# Mutating an antibody Fv against the ribonuclease P protein component of Phycisphaerae

Target sequence: MLFSRKARLTSKDDFARMFSEGTRKKSGPLLVYRRENELDRARLGLSVPKRVGNAVVRNLIKRRCREAFRALQHDLPGLDIMVTVRFHSPLPMESYKKLIVDGISK

Starting Fv: VH: EVQLQQSGAELVKPGASVKLSCTASGFTNTLQQTHWVKQRPEQGLEWIGRIHTGLDIIRYDPKFQGKATITADTSSNSAYLQVSSLTSEDTAVYYCARYRSGIRALSYWGQGTSVTVSS VL: DIQMTQTTSSLSASLGDRVTISCRASQDIENDLNWYQQKPDGTVKLLIYYASSLSSGVPSRFSGSGSGTDYSLTISNLEQEDVATYFCQQSYLAVLTFGGGTKLEIK

Predicted starting complex, target first:
Amino acid sequence: MLFSRKARLTSKDDFARMFSEGTRKKSGPLLVYRRENELDRARLGLSVPKRVGNAVVRNLIKRRCREAFRALQHDLPGLDIMVTVRFHSPLPMESYKKLIVDGISK
Amino acid sequence: EVQLQQSGAELVKPGASVKLSCTASGFTNTLQQTHWVKQRPEQGLEWIGRIHTGLDIIRYDPKFQGKATITADTSSNSAYLQVSSLTSEDTAVYYCARYRSGIRALSYWGQGTSVTVSS
Amino acid sequence: DIQMTQTTSSLSASLGDRVTISCRASQDIENDLNWYQQKPDGTVKLLIYYASSLSSGVPSRFSGSGSGTDYSLTISNLEQEDVATYFCQQSYLAVLTFGGGTKLEIK
């Protein structure tokens, strides 16, 4: 199943709101922001900057983070989640899943 | 199979508070949502609110904000509903139910707790 | 919030009949619509989720349909055990709401 358009944080305003209003937590190479939304479904935004690696490495990280989110999203309430990625060697999808869970936990 | 056992019937006076419990067995994951639903005599179901214990997120219907307080104790697999400043309008059966986020529906319901507010 | 309306508060039907219970949402809820059965003893059970998906253990004579703002629960070949009150409920927003319920009796 492809990553749904409804499950994405895409607007500049959404990202700005996450930075100003969201709760932030470092989880390994991830910096995870969370903010409650008014829906009964979670949404994911990703930032994988060029300093993390070449296009192949960045696309791999993006794909694995989206796969991890798809595995989680049916168990999540109405949360907007933004993941900013720092430099690291790409991890397995299951590792990103654990890191995201840690990042959104209190 | 998830089972929800609720506390016994309550007879309470106006102005008091009551705290109802809901204990789950058969837990299979750490991300849990317990919901509370009110039903007045011969009336429909009203959603009160929910708690997501894995993330410590609580949400209420605005009608119950300040009237209801939802808490949980993960060590005992229990959720609680406190109803304050009781009036005759609070006489109802109160249900707890477990929400399955995968299907976004209330899949398992407790048996209900009858609360009667009388002077 | 989203108001859920079941205009029929009660209906009476015969064994073997096909009945349809309607539910209308005040806005498009994108099939985030569930149906519950409450037996006379107060027991509540999930029947249908996501507008048309049958919950585990629910007889196939129950079916759900609809989209947008308009949804229906259909019971085919009505049986005595189907005497109950049926509620729709939306899960589109974080604040959940129920319809007023439709009481089904057999005559």

The site on this ribonuclease P protein includes an acidic stretch, E36, E38 and D40, flanked by R34 and R41. It also takes in H74 and D75 in a helix, L76 and P77 in the following loop, and V101 to K106 at the end of the chain.

All structures and binding outcomes here are computed predictions, not measurements. Numbering is sequential along each chain, and residues without a chain label belong to the target. Each trial mutates the template, meaning the best design so far.

## Trial 1

Heavy-chain R59→L replaces an arginine that forms salt bridges with E36 and E38 and hydrogen-bonds to the N37 backbone. Light-chain A94→N alters a backbone partner of E38. The resulting Fv is predicted to bind far more loosely than the template and is discarded. It has no reliable pose to inspect, but losing a positive charge beside two glutamates is a plausible cause.

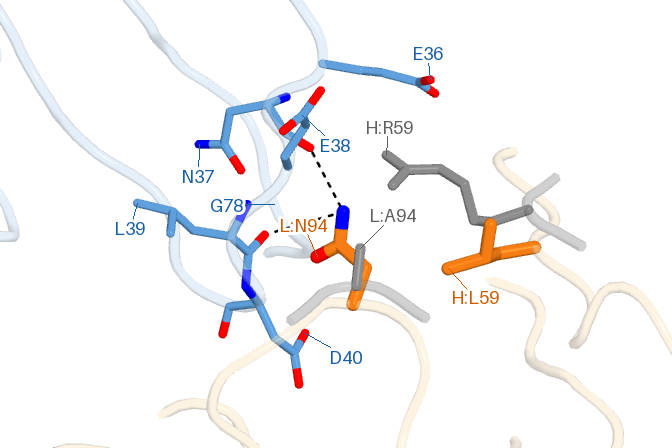
Heavy-chain R59→L and light-chain A94→N near E36, N37 and E38, with old side chains gray, new ones orange and target residues blue. Only one of the repeated predictions is pictured each time, with dashes for its possible hydrogen bonds; the description keeps to bonds found in a majority of the models.

## Trial 2

Light-chain Y92→R changes a backbone partner of D40, and light-chain L93→T a residue that grazes E38, L39 and D40. The expected effect on affinity is severely detrimental, so the template stands. The model cannot place this Fv with confidence; an arginine near R41 might be repelled, but that is conjecture.

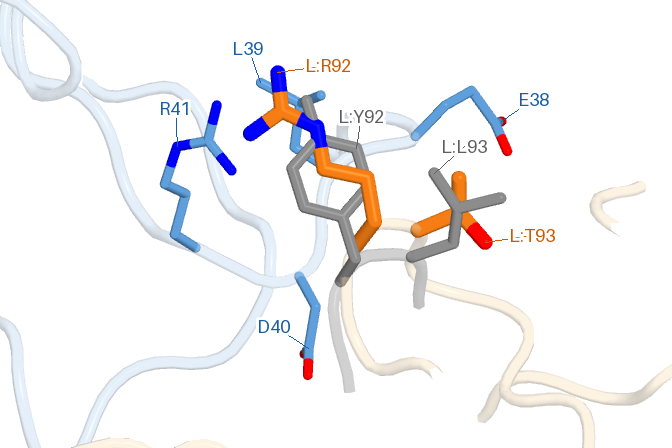
Light-chain Y92→R and L93→T beside E38, L39, D40 and R41.

## Trial 3

Heavy-chain L31→G removes a side chain that brushes D75 and L76, while heavy-chain I57→Q replaces one packed against R34, E36 and L79. With these mutations, predicted binding goes down, and neither is kept. The glycine makes no lasting contact. The glutamine hydrogen-bonds to E36 and meets P77 but leaves R34 and L79, so a polar gain may not repay the lost packing.

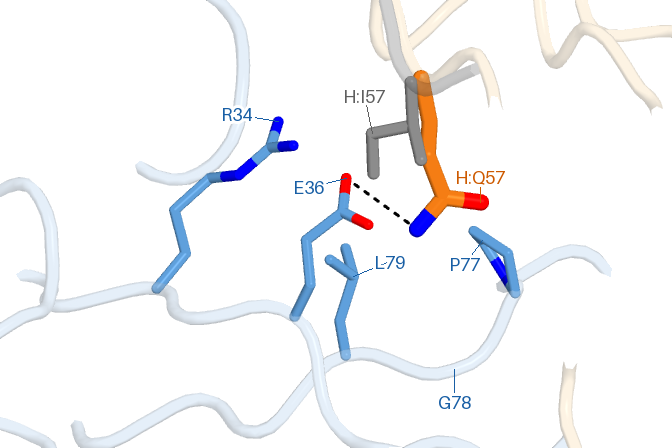
Heavy-chain I57→Q among R34, E36, P77 and L79.

## Trial 4

Heavy-chain L31→T revisits the leucine near D75, heavy-chain G102→A alters a backbone partner of H74, and light-chain D32→K reverses a charge paired with R41. The predicted interface is likely worse than the template's, and the variant is dropped. Threonine and lysine find no stable partner, the H74 bond disappears, and heavy-chain R104 leaves D40. These losses may add up.

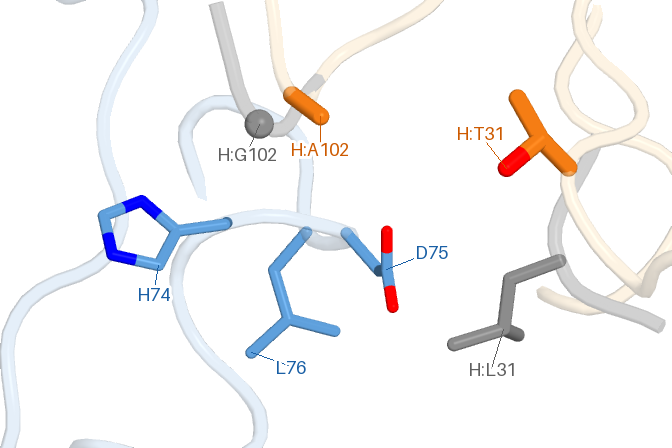
Heavy-chain G102→A and L31→T near H74, D75 and L76.

## Trial 5

Heavy-chain G102→L and light-chain Y92→I change residues that bond backbone to backbone with H74 and D40, respectively. Interaction with the target is predicted to be disfavoured, leaving the template in place. Both bonds survive and the leucine adds packing on H74, so the contacts do not explain the decline.

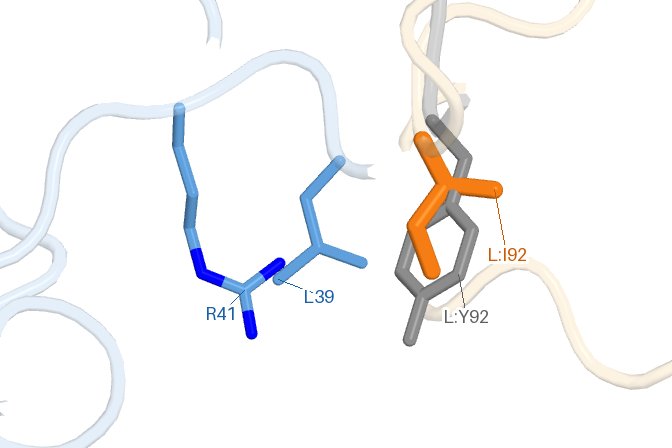
Light-chain Y92→I beside L39 and R41.

## Trial 6

Heavy-chain G54→F and light-chain L96→N replace residues that only graze S105 and D40, respectively. The result is a tighter predicted binder and becomes the template. The phenylalanine lies against V101 and S105, and the asparagine hydrogen-bonds to D40. Heavy-chain S101 and G102 now bond to D75, although the latter's bond to H74 and the bridge from heavy-chain R59 to E36 are lost. Covering nonpolar surface and giving a carboxylate a donor could both contribute.

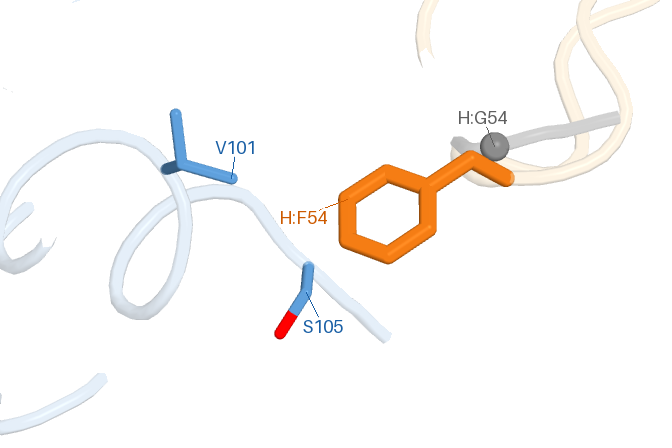
Heavy-chain G54→F next to V101 and S105.

## Trial 7

Heavy-chain I57→L changes a residue now resting on E36, P77 and L79. Heavy-chain Y99→R replaces a hydrogen-bond partner of D40, and light-chain S91→N a marginal neighbour of it. The predicted effect on affinity is beneficial, and all three are carried forward. The leucine packs only on E36, and the asparagine stays marginal. The new arginine takes over the D40 salt bridge from heavy-chain R50, which joins heavy-chain R59 in pairing with E36. Fuller pairing of the acidic stretch is the likely advantage.

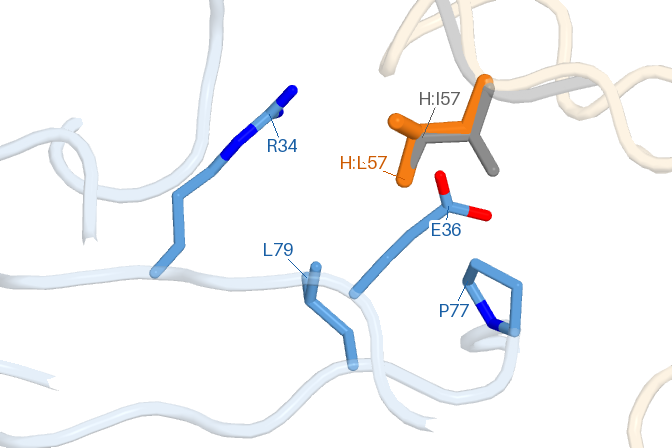
Heavy-chain I57→L with R34, E36, P77 and L79.

## Trial 8

Heavy-chain L57→M alters the contact with E36, light-chain D32→S removes the salt bridge to R41, and light-chain Y50→S replaces a hydrogen-bond partner of K6. Predicted binding stays about level, and the template is retained. Methionine reaches R34, E36, P77 and L79, whereas neither serine holds a contact. Either the gains offset the losses or these contacts matter little.

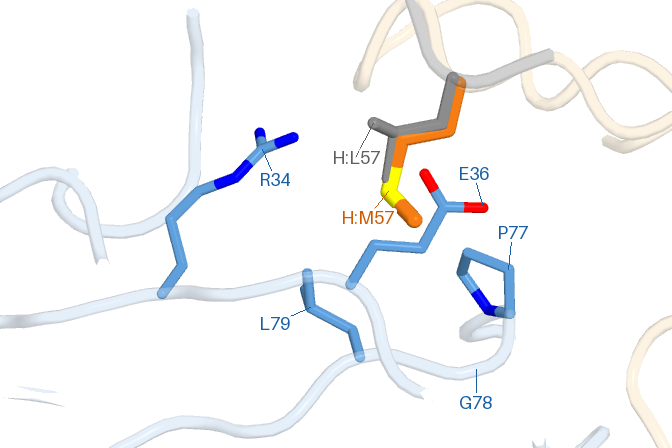
Heavy-chain L57→M among R34, E36, P77 and L79.

## Trial 9

Heavy-chain S101→T changes a hydrogen-bond partner of D75, and light-chain D32→Y replaces the aspartate paired with R41. The modelled interface is likely about as good as the template's, which stays. Threonine only skims D75, while tyrosine packs against R41. The salt bridge again appears dispensable, perhaps here because an aromatic ring also suits arginine.

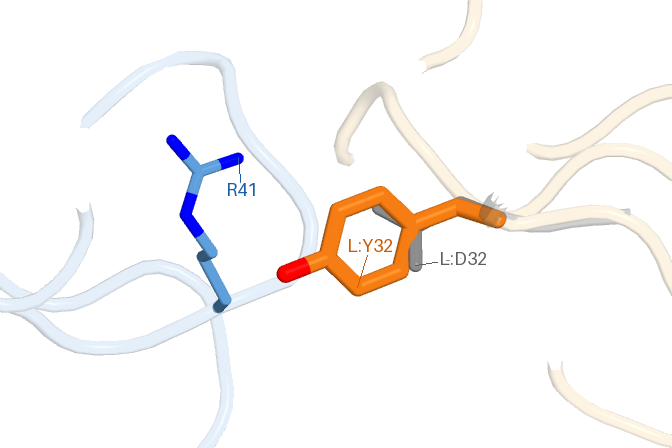
Light-chain D32→Y beside R41.

## Trial 10

Three heavy-chain mutations are combined: L31→E, at a residue packed on D75 and L76; F54→M, at the ring on V101 and S105; and R59→I, at the partner of E36, N37 and E38. The interaction is predicted to be disfavoured, and none is adopted. The glutamate sits near the like-charged D75, methionine scarcely reaches V101, and isoleucine has no lasting partner. Heavy-chain R50 also loses E36. Poorer charge matching probably contributes.

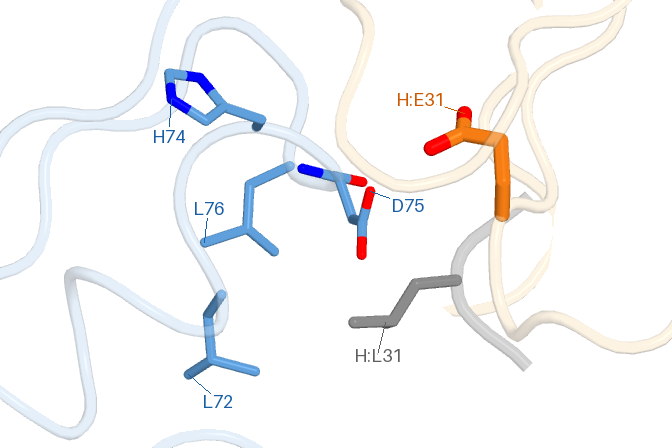
Heavy-chain L31→E near H74, D75 and L76.

## Trial 11

Heavy-chain I103→T alters a faint contact with H74. Light-chain E30→Q neutralizes a residue that meets K6 through packing, a salt bridge and a backbone bond. This Fv is expected to bind about as tightly as the template and does not replace it. The threonine remains peripheral and the glutamine keeps only the packing, suggesting that charge pairing with K6 adds little.

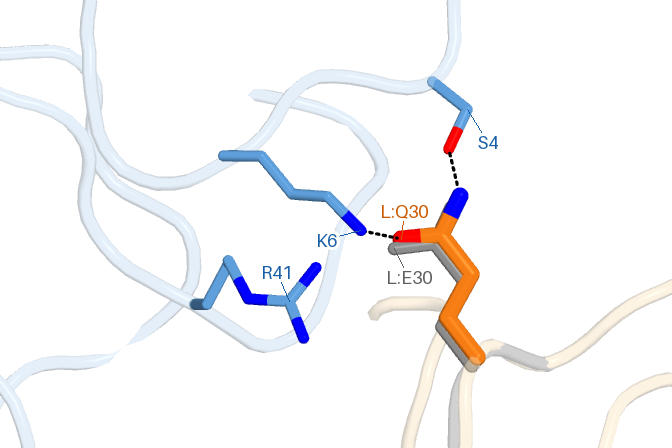
Light-chain E30→Q with S4, K6 and R41.

## Trial 12

Heavy-chain D56→V changes a residue that grazes K106, and heavy-chain G102→P one whose backbone bonds to D75. Essentially no effect on affinity is expected, and the template is unchanged. Valine makes no stable contact. Proline, which lacks an amide hydrogen, gives up the bond but packs on H74. Heavy-chain Q33 gains contacts with the L76 backbone and P77, which may compensate.

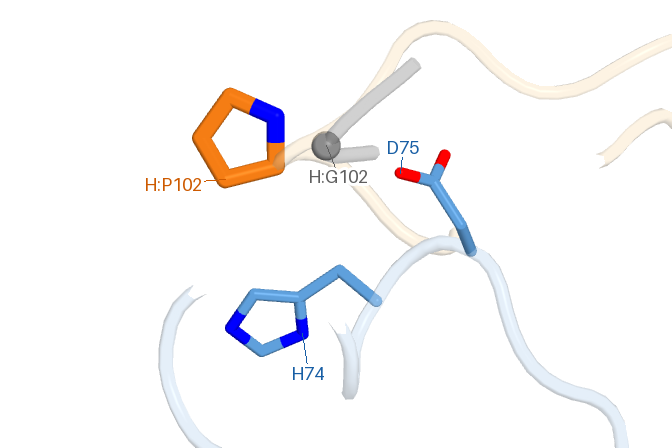
Heavy-chain G102→P beside H74 and D75.

## Trial 13

Heavy-chain L55→Y enlarges a residue packed on P77 and I104, heavy-chain G102→S alters the backbone partner of D75, and light-chain N91→K adds charge near D40. Predicted binding falls, and the set is rejected. Tyrosine adds packing on L76 and a backbone bond to R34, and serine keeps the D75 bond. Lysine bridges to D40, but heavy-chain R99 loses its own bridge and heavy-chain L31 leaves D75. The lysine may simply displace an established partner.

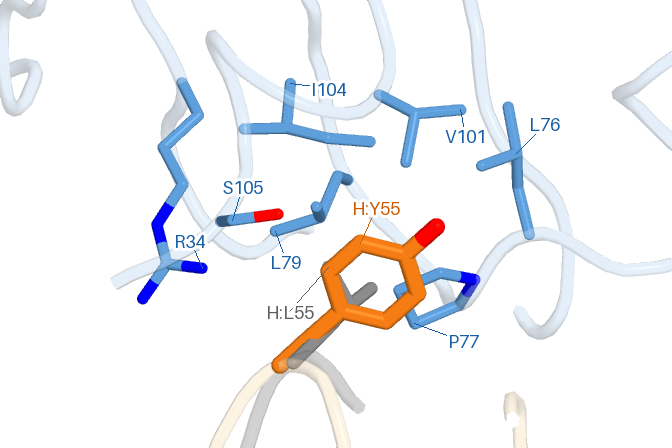
Heavy-chain L55→Y among R34, L76, P77 and I104.

## Trial 14

Heavy-chain S101→G removes the hydroxyl at a residue bonded to D75, and light-chain N91→Y enlarges a marginal neighbour of D40. The computed interface is likely on a par with the template's, so neither is retained. Both new residues only brush those aspartates. Heavy-chain R50 loses E36 while heavy-chain R104 gains a bond to H74. As in trial 9, the serine's hydrogen bond seems expendable.

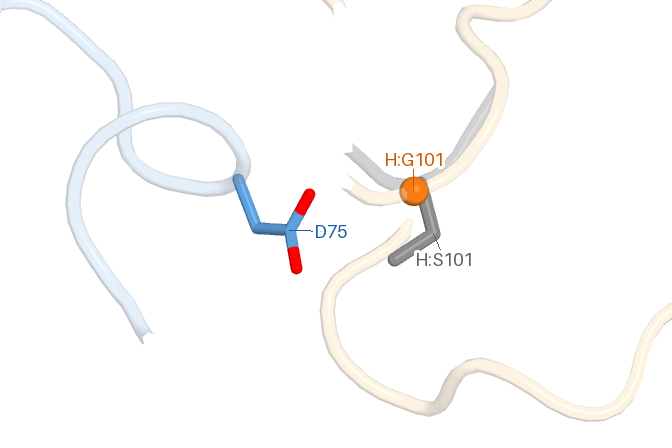
Heavy-chain S101→G next to D75.

## Trial 15

Heavy-chain F54→L replaces the ring on V101 and S105, and light-chain E30→D shortens the partner of K6. The interaction is predicted to be largely unaffected, and the template holds. Aspartate preserves the salt bridge. The new leucine makes only glancing contacts, but heavy-chain L31 now packs on V101, possibly making up the difference.

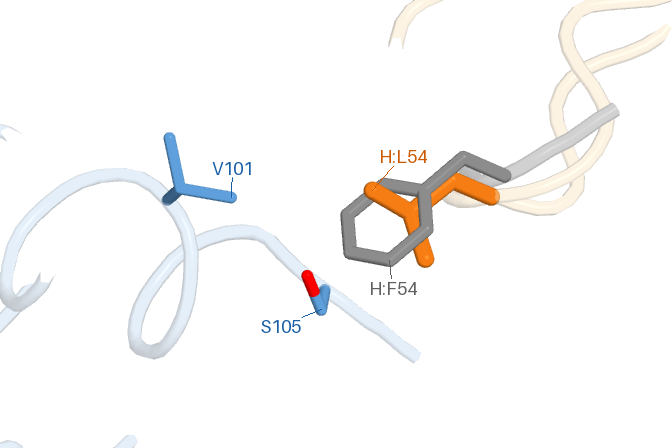
Heavy-chain F54→L near V101 and S105.

## Trial 16

Heavy-chain L55→Y is tried again at P77 and I104, with heavy-chain L57→D at a residue resting on E36, and light-chain Y92→H at one that packs on L39 and bonds to the D40 backbone. The outcome is a looser predicted binder, which is set aside. Tyrosine repeats its earlier contacts, and histidine keeps the backbone bond but loses L39. The aspartate lies close to E36, and the bridges from heavy-chain R50 to E36 and heavy-chain R59 to E38 vanish. Repulsion plausibly disrupts this network.

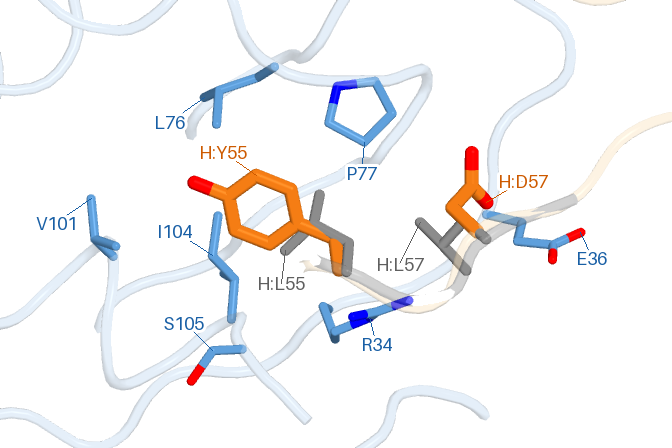
Heavy-chain L55→Y and L57→D with R34, E36, L76, P77 and I104.

## Trial 17

Heavy-chain Q33→I replaces a residue that skims D75, L76 and P77. Heavy-chain H52→F replaces one that packs on P77 and bonds to the D75 backbone. The expected effect on affinity is beneficial, and both are kept. Each new side chain packs on L76 and P77. Heavy-chain F54 gains I104, while heavy-chain L55 shifts from P77 and I104 to R34 and S105. Burying this nonpolar loop probably outweighs the lost hydrogen bond.

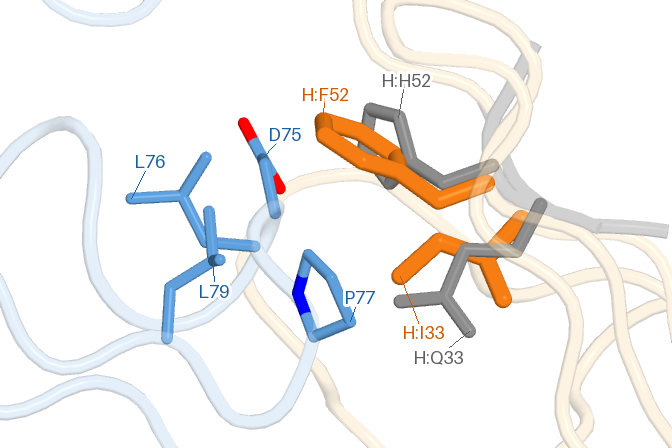
Heavy-chain H52→F and Q33→I with D75, L76, P77 and L79.

## The final design and what the predictions favour

The best design combines heavy-chain Q33→I, H52→F, G54→F, I57→L and Y99→R with light-chain S91→N and L96→N. It is predicted, with a confident interface, to bind far better than the starting Fv.

Final Fv: VH: EVQLQQSGAELVKPGASVKLSCTASGFTNTLQITHWVKQRPEQGLEWIGRIFTFLDLIRYDPKFQGKATITADTSSNSAYLQVSSLTSEDTAVYYCARRRSGIRALSYWGQGTSVTVSS VL: DIQMTQTTSSLSASLGDRVTISCRASQDIENDLNWYQQKPDGTVKLLIYYASSLSSGVPSRFSGSGSGTDYSLTISNLEQEDVATYFCQQNYLAVNTFGGGTKLEIK

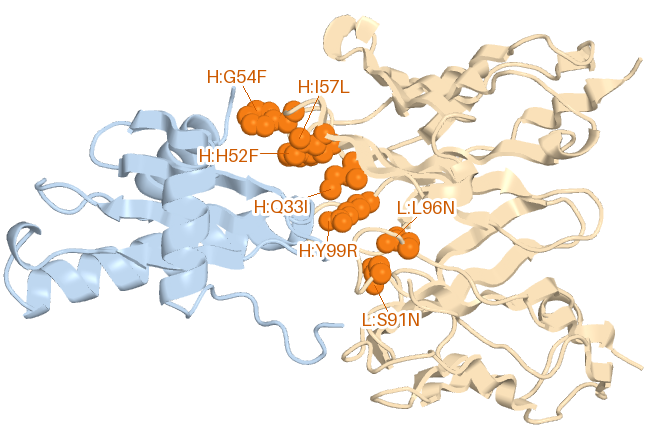
The final complex, with the target pale blue, the binder pale orange and side chains that differ from the start as orange spheres.

Because mutations came in groups, individual contributions are inferred. The predictions favour arginines at heavy-chain 50, 59 and 99 against E36, E38 and D40, supported by a hydrogen-bonding asparagine at light-chain 96 and backbone bonds from light-chain Y92 and A94. They also favour hydrophobic side chains at heavy-chain 33 and 52 over L76 and P77, at heavy-chain 54 against V101 and I104, and at heavy-chain 57 beside E36. Salt bridges to K6 and R41 appear optional.

The predictions argue against acidic residues facing E36 or D75, and against a lysine competing for D40. Every variant that replaces heavy-chain L31, L55 or R59, or light-chain Y92, is predicted to bind less well, so these are best preserved.